Side-chain replacements in an antibody Fv against a Clostridioides helix-turn-helix domain

The starting design is an antibody Fv set against a helical face, and the neighboring loop, of a helix-turn-helix domain from Clostridioides.

Target: MKLSKLKELREQKGYTQQTLSTKMGMSIRAYAYKENGQRDFTVEELEQILYYLDINANELLEPHRKID

Starting Fv: VH: QVQLQESGPGLVAPSQSLSITCTVSGFDVSLNPMNWVRQPPGKGLEWLGMIGIFGSANYNSALKSRLSISKDNSKSQVFLKMNSLHTDDTARYYCARLGMSSDRYWGQGTTLTVSS VL: DIVLTQSPASLSASVGETVTITCRASGNLNGDLAWYQQKQGKSPQLLVYYSSNLSDGVPSRFSGSGSGTQYSLKINSLQPDDFGSYYCQHLNFYVLTFGGGTKLEIK

Computed backbone of the complex, before any changes:
């Protein structure tokens, strides 16, 4: 997951971390740890983010990959 | 152009099972949650359930014991199964892409009649 | 589970009148409420999403409002094309609820 892109898209939607964490039923502290990369989002949490931000999974796909 | 097309049996006897297929074009079902909604004749809309982008399904709590939703991303198809049909399951059945935004699409629906 | 109660269940009005349809929720929706119009024999069509945003192509005589547990759809200057059924709808992370509907008949 592209965490810097997640932050950008959340802010473009006009949501604070408090707003989005409340919608997800998550404490703001837990959300902040995950958006900062200190804990991983679960698959269900990723679906909630895509839902509440109204975005496709491709917008959050990790851009870094090995050239094969 | 977005198209959703439901295909089902039309007429089924009570106690039998329903299978309906929604065939999707114009968007990627692997990236979008998909919903099933029904409408009995002359009555309101009733949500049946949905399938998420990662394949988990959620159902109307009143009906969940009889429902199964699945999909095949490679065929762009979403499936509804309903067991133990009653005559009051007679309705028009819709598949739909629904979300929080204005980007919402409905199929034209397919009619199921449950009658002996 | 959220329950949506629409009122009135049916309504008759004349062309040019202003009508208001209400949707009451059993819990706070935080503005996550949509309104649909359904004409006989057709699929539902989105009018309003997120409480007050008009869908593209919807005439400005339609407006949505409300917050918390109380929401309204207002139709100013009613036109013959506006008759049909109206539904409120709440969507909260993979759970949808529809109101019971309001049938709008033109006198």
């Amino acid at each position: 997951m592209k965490l810097s892109k997640l932050k950008e898209l959340r802010e473009q939607k006009g949501y604070t971390q408090q707003t989005l964490s409340t919608k997800m039923g998550m404490s703001i502290r837990a959300y902040a740890y995950k958006e900062n990369g200190q804990r991983d989002f679960t698959v269900e949490e990723l679906e909630q983010i895509l839902y509440y931000l109204d975005i496709n999974a491709n917008e959050l796909l990790e851009p870094h990959r090995k050239i094969d | 152009q977005v198209q959703l097309q439901e295909s089902g049996p039309g007429l089924v006897a009570p106690s039998q099972s329903l299978s309906i297929t929604c065939t999707v074009s114009g968007f990627d079902v692997s990236l979008n949650p998909m919903n099933w909604v029904r409408q009995p004749p002359g009555k309101g809309l009733e949500w049946l359930g949905m399938i998420g982008i990662f394949g988990s399904a959620n159902y109307n709590s009143a009906l969940k014991s009889r429902l199964s939703i699945s999909k095949d991303n490679s065929k762009s198809q979403v499936f509804l199964k309903m067991n133990s049909l009653h005559t009051d399951d007679t309705a028009r059945y819709y598949c739909a892409r629904l979300g929080m935004s204005s980007d919402r699409y409905w199929g034209q629906g397919t009619t199921l009649t449950v009658s002996s | 589970d959220i329950v949506l109660t629409q009122s009135p269940a049916s309504l008759s009005a004349s062309v040019g009148e202003t009508v208001t349809i209400t949707c009451r929720a059993s819990g706070n929706l935080n503005g996550d409420l949509a309104w649909y119009q359904q004409k006989q024999g057709k699929s539902p069509q989105l009018l309003v999403y997120y409480s007050s945003n008009l869908s593209d192509g919807v005439p400005s005589r339609f407006s949505g409002s409300g917050s918390g547990t109380q929401y309204s759809l207002k139709i100013n200057s009613l036109q013959p094309d506006d008759f049909g059924s109206y539904y409120c709808q709440h969507l909260n992370f993979y759970v949808l609820t529809f109101g019971g509907g309001t049938k709008l008949e033109i006198k």

All structures and binding outcomes here are computed, not measured. Numbering is sequential along each chain. HC and LC mark the binder's heavy and light chains, and residues without a prefix are the target's.

LC F93 lies across E44, E47, Q48, Y51 and Y52, while HC F54 covers V43, L46 and E47. HC M100 meets both tyrosines, and LC L91 adds to the packing on Y51. Hydrogen bonds join LC Y94 and the HC I53 backbone to E47, LC N92 to Y52, and HC S101 to D54. LC D32 forms a salt bridge with K23.

1. Bottom line on LC N92M: predicted binding is essentially unaffected. The asparagine's hydrogen bond to Y52 gives way to one from the methionine's backbone to Y51, apparently an even trade. The starting design stays.

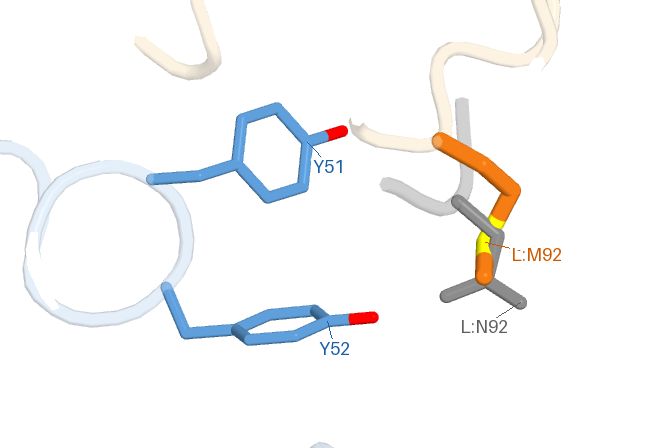
LC N92M beside Y51 and Y52, with the old side chain gray, the new one orange and target residues blue. Each close-up shows one of several predicted models, with close polar atoms joined by dashes; the discussion ignores those that don't recur across predictions.

2. When you put HC N32D and LC F93W/Y94L into the binder, predicted affinity falls, and the candidate is dropped. No reliable pose emerges, so the new contacts are unknown. A larger ring at LC 93 might crowd the helix, and leucine cannot make the tyrosine's bond to E47, but neither can be blamed separately.

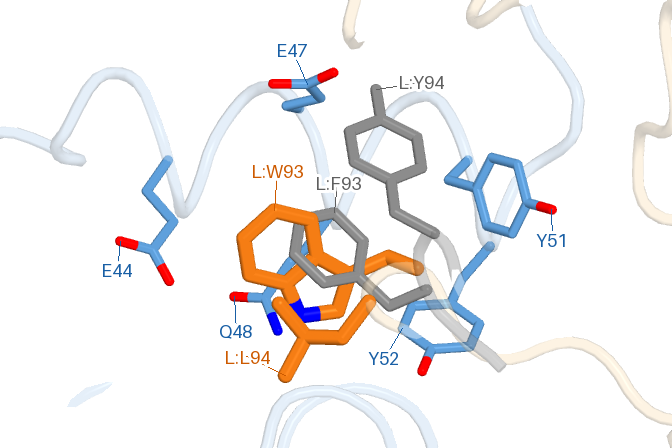
LC F93W/Y94L with E44, E47, Q48, Y51 and Y52.

3. LC Y94T — predicted call: no real difference. The tyrosine rests against E47 and hydrogen-bonds to it, whereas the shorter threonine makes no lasting contact. Those interactions therefore seem dispensable. The starting design remains the best design so far.

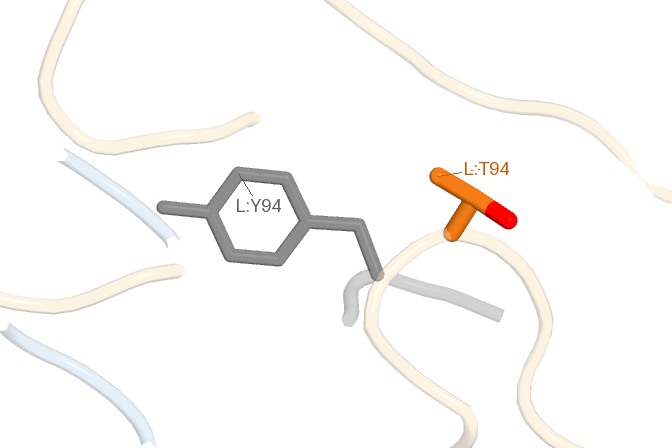
LC Y94T, with the old binder laid onto the new pose and no target residue near enough to draw.

4. Owing to HC G52D and LC Y50F/L91G, the modelled complex weakens, and the set is discarded. The pose is too uncertain to read. Aspartate at HC 52 could put a negative charge beside E47, and glycine at LC 91 removes a side chain that lay on Y51. LC Y50 only grazed Y15. Any of these changes could contribute.

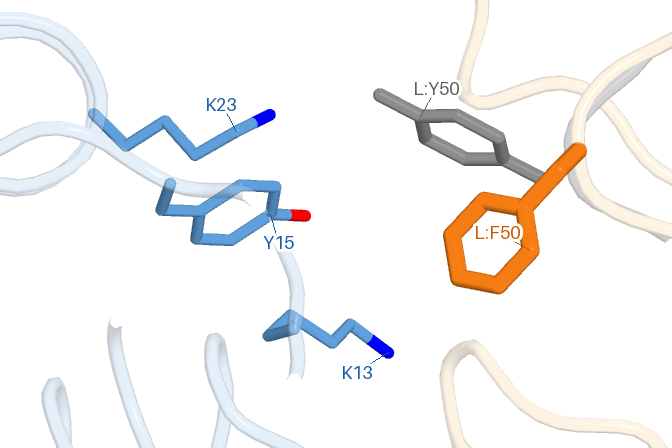
LC Y50F laid onto the earlier pose, with K13, Y15 and K23.

5. With LC F93G in place, predicted binding is about the same as for the best design so far. The ring's broad contact shrinks to a light touch on E47, Q48 and Y51, and the pose shifts. HC I53 moves its packing from E47 to L50, LC D32 trades its K23 salt bridge for a hydrogen bond to Y51, and the LC N30 backbone picks up K23. This rearrangement may make up for the missing ring. The replacement is not kept.

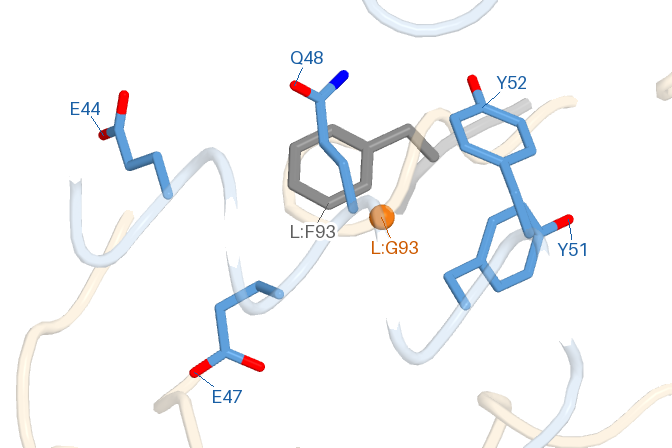
LC F93G with E44, E47, Q48, Y51 and Y52.

6. If LC F93A is applied, binding is expected to go down, so phenylalanine stays. No dependable pose is found. Loss of the ring cannot be the whole explanation, since glycine is tolerated. Perhaps glycine's flexible backbone permits an adjustment that alanine's does not.

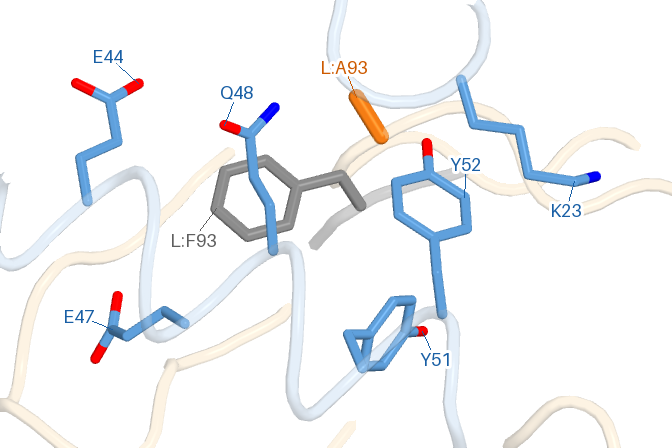
LC F93A with K23, E44, E47, Q48, Y51 and Y52.

7. Bottom line on HC L31N/N32F/S101T: improved predicted binding. HC 31 and 32 previously only brushed the region around N56. Now the asparagine hydrogen-bonds to N56 and lies against it and A57, while the phenylalanine also rests on N56. HC T101 keeps the hydrogen bond to D54 and adds packing and a backbone bond. The HC M100 backbone binds D54 too, HC F54 reaches L61, and HC I53 moves from packing on E47 to L50. A closer fit to the polar loop plausibly explains the gain, though the credit cannot be divided. All three replacements carry forward.

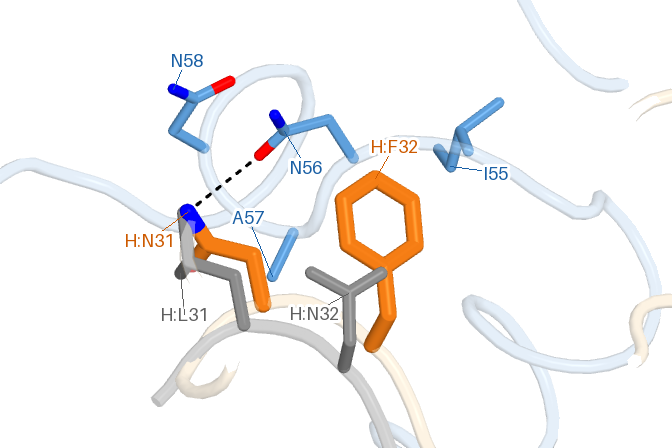
HC L31N/N32F with I55, N56, A57 and N58.

8. When you put HC T101K and LC D32E into the binder, predicted affinity falls steeply, and both are rejected. There is no trustworthy pose. Lysine might look a natural partner for D54, and glutamate keeps the charge facing K23, but both are longer than the residues they replace. One or both contacts may depend on a short reach.

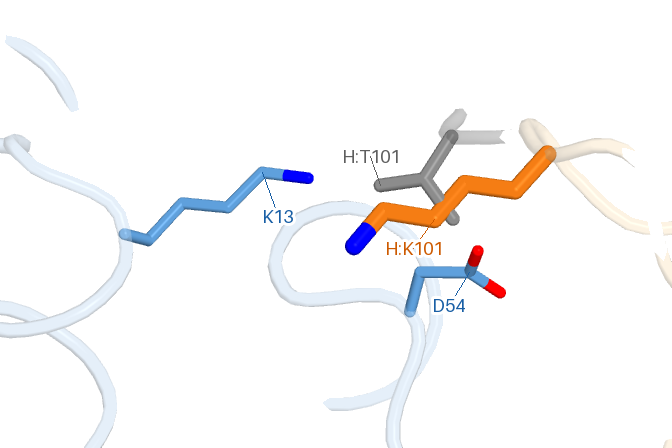
HC T101K with K13 and D54.

9. HC I53V with LC Y94H — predicted call: better. Valine preserves the backbone bond to E47 and the packing on L50 and A57. LC Y94, by now hydrogen-bonded to E44, becomes a histidine that only skims E44 and Q48. HC P33 leaves Y51, but HC F54 gains contact with L46 and L50 and a backbone bond to E47. The benefit may come from this better seating of the ring. The pair joins the best design so far.

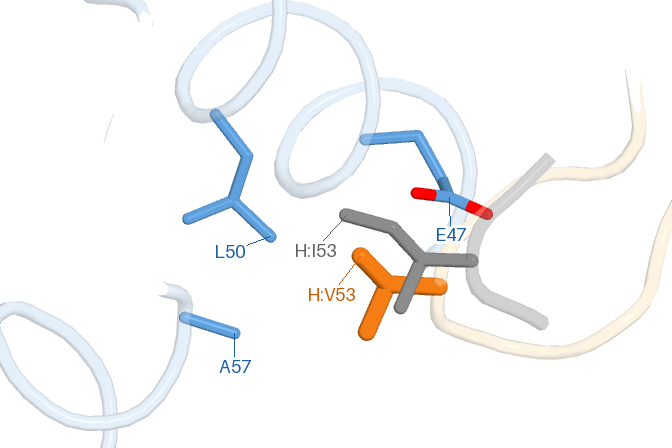
HC I53V with E47, L50 and A57.

10. Owing to HC V53P and LC L96A, the modelled complex weakens greatly, and neither is kept. Proline has no backbone NH to donate. It lies against E47, but the valine's hydrogen bond and its packing on L50 and A57 are gone. Alanine gives up the leucine's faint contact with Y51. HC S56 gains a bond to E47, but HC F54 leaves L46, HC M100 loses its backbone bond to D54, and HC D103 comes close to the like-charged D54. The cost seems spread across the interface.

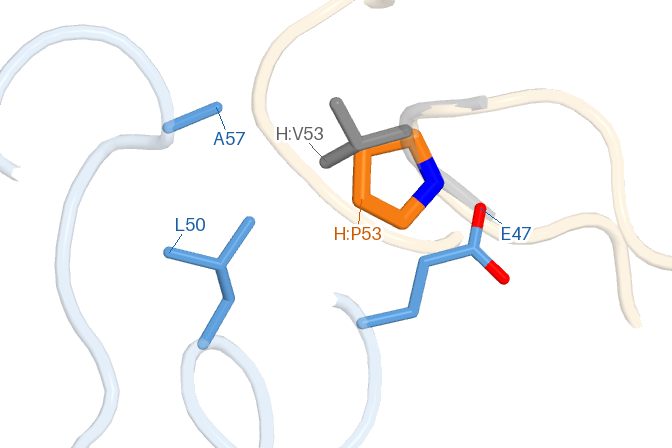
HC V53P with E47, L50 and A57.

11. With HC M34V and LC N92P in place, predicted binding is weaker than for the best design so far, which stands. HC 34 has no lasting target contact in either form. At LC 92, proline loses the backbone bond that the asparagine now makes to Y51. LC L91 takes over that bond and LC H94 engages E47, but HC M50 comes off Y51 and HC V53 off L50 and A57. The lost packing may outweigh the new bonds.

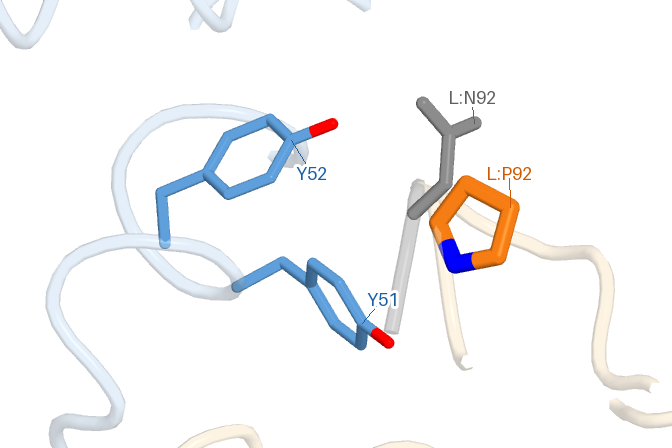
LC N92P with Y51 and Y52.

12. If HC D103P is applied, binding is expected to go up, and the proline is carried forward. The contacts do not explain this: neither residue steadily touches the target, and HC T101 even loses its packing on D54. Proline may stiffen CDR-H3, or it may help to remove a negative charge that can stray toward D54.

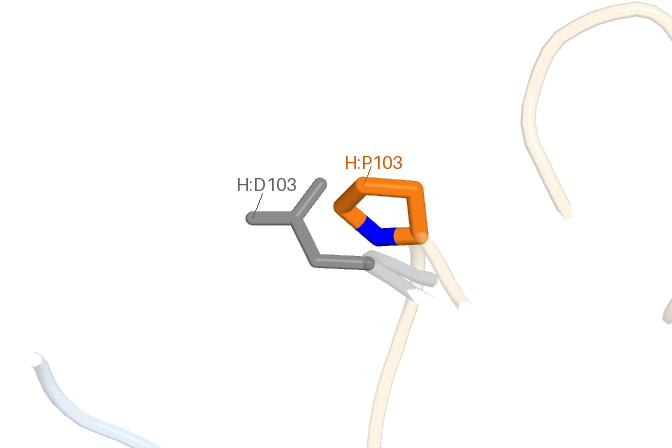
HC D103P, with no target residue near enough to draw.

13. Bottom line on LC F93I/L96A: much poorer predicted binding, so the pair is dropped. Isoleucine still meets E47, Q48 and Y51, but loses the phenylalanine's packing and backbone bond with Y52. Alanine again withdraws from Y51, and HC F54 loses its backbone bond to E47. LC L96A features in both this decline and that of candidate 10, which makes it suspect, though it is never tried alone.

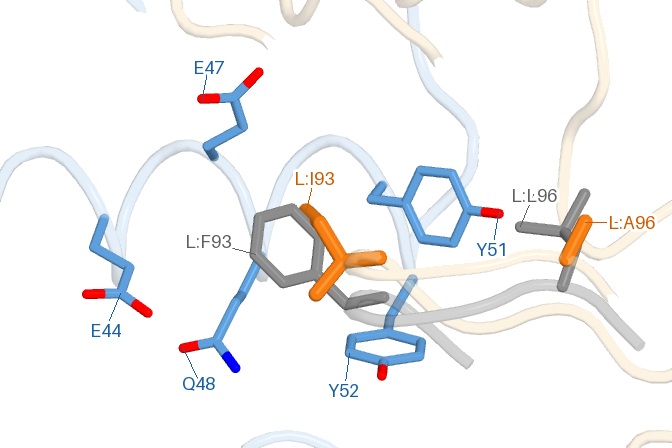
LC F93I/L96A with E44, E47, Q48, Y51 and Y52.

14. When you put LC Y50R into the binder, predicted affinity drops sharply, so tyrosine stays. It has been hydrogen-bonding to Y15, whereas arginine binds the backbone of Y52. New packing appears on A57, Y51 and Y52, but HC N31 loses its bonds to N56 and A57 and its packing on A57. The arginine seems to disturb the grip on the loop from a distance.

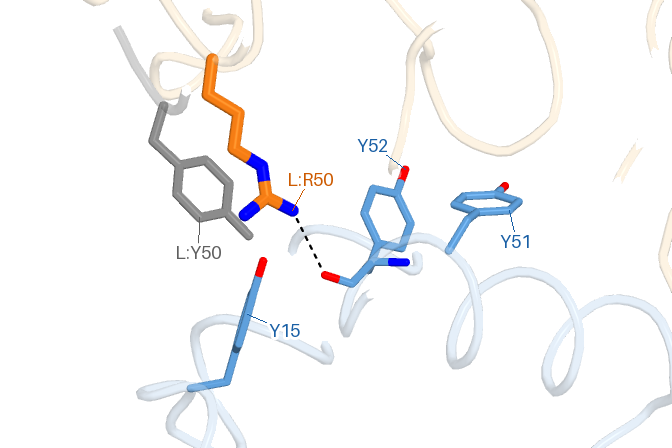
LC Y50R with Y15, Y51 and Y52.

15. HC G52A with LC L96Q — predicted call: better. Alanine's methyl rests on E47, which glycine hardly reached, and glutamine turns a faint contact with Y51 into a hydrogen bond. E47 gains bonds from the HC G55 and S56 backbones and the HC S56 side chain. HC V53 gives up its E47 bond and A57 contact, and LC L91 leaves Y51. Better pairing of polar groups probably outweighs these losses, and both replacements are kept.

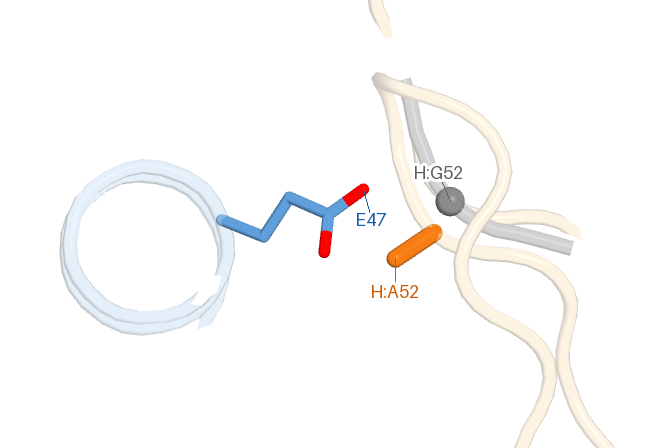
HC G52A with E47.

The best design overall is candidate 15, predicted to bind far better than the start and with a confidently modelled interface. It carries HC L31N/N32F/G52A/I53V/S101T/D103P and LC Y94H/L96Q.

Final Fv: VH: QVQLQESGPGLVAPSQSLSITCTVSGFDVSNFPMNWVRQPPGKGLEWLGMIAVFGSANYNSALKSRLSISKDNSKSQVFLKMNSLHTDDTARYYCARLGMTSPRYWGQGTTLTVSS VL: DIVLTQSPASLSASVGETVTITCRASGNLNGDLAWYQQKQGKSPQLLVYYSSNLSDGVPSRFSGSGSGTQYSLKINSLQPDDFGSYYCQHLNFHVQTFGGGTKLEIK

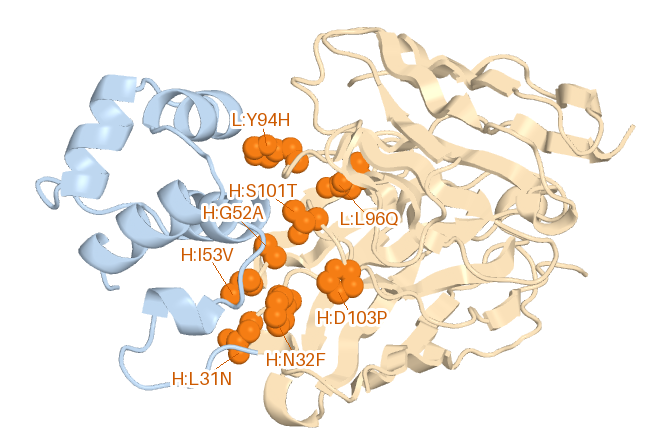
The final complex, with the target pale blue, the binder pale orange and side chains that differ from the start as orange spheres.

The predictions favor a binder that surrounds E47 with neutral hydrogen-bond donors, here from HC 54 to 56, with a small alanine at HC 52. The patch at V43, L50 and L61 suits hydrophobic side chains, supplied by HC F54 and V53. Y51 and Y52 take broad packing from LC F93 and HC M100, with Y51 also meeting HC M50 and polar partners at LC N92 and Q96. The target's loop favors compact polar residues, HC T101 at D54 and HC N31 at N56, with the HC F32 ring alongside. LC Y50 and D32 serve Y15 and K23, while LC 94 appears forgiving, and proline helps at HC 103, away from the contact surface.

The predictions argue directly against LC F93A and Y50R. On the weaker evidence of combined replacements, they also disfavor proline at HC 53 or LC 92, alanine at LC 96, an acid beside E47, and longer charged side chains at HC 101 and LC 32.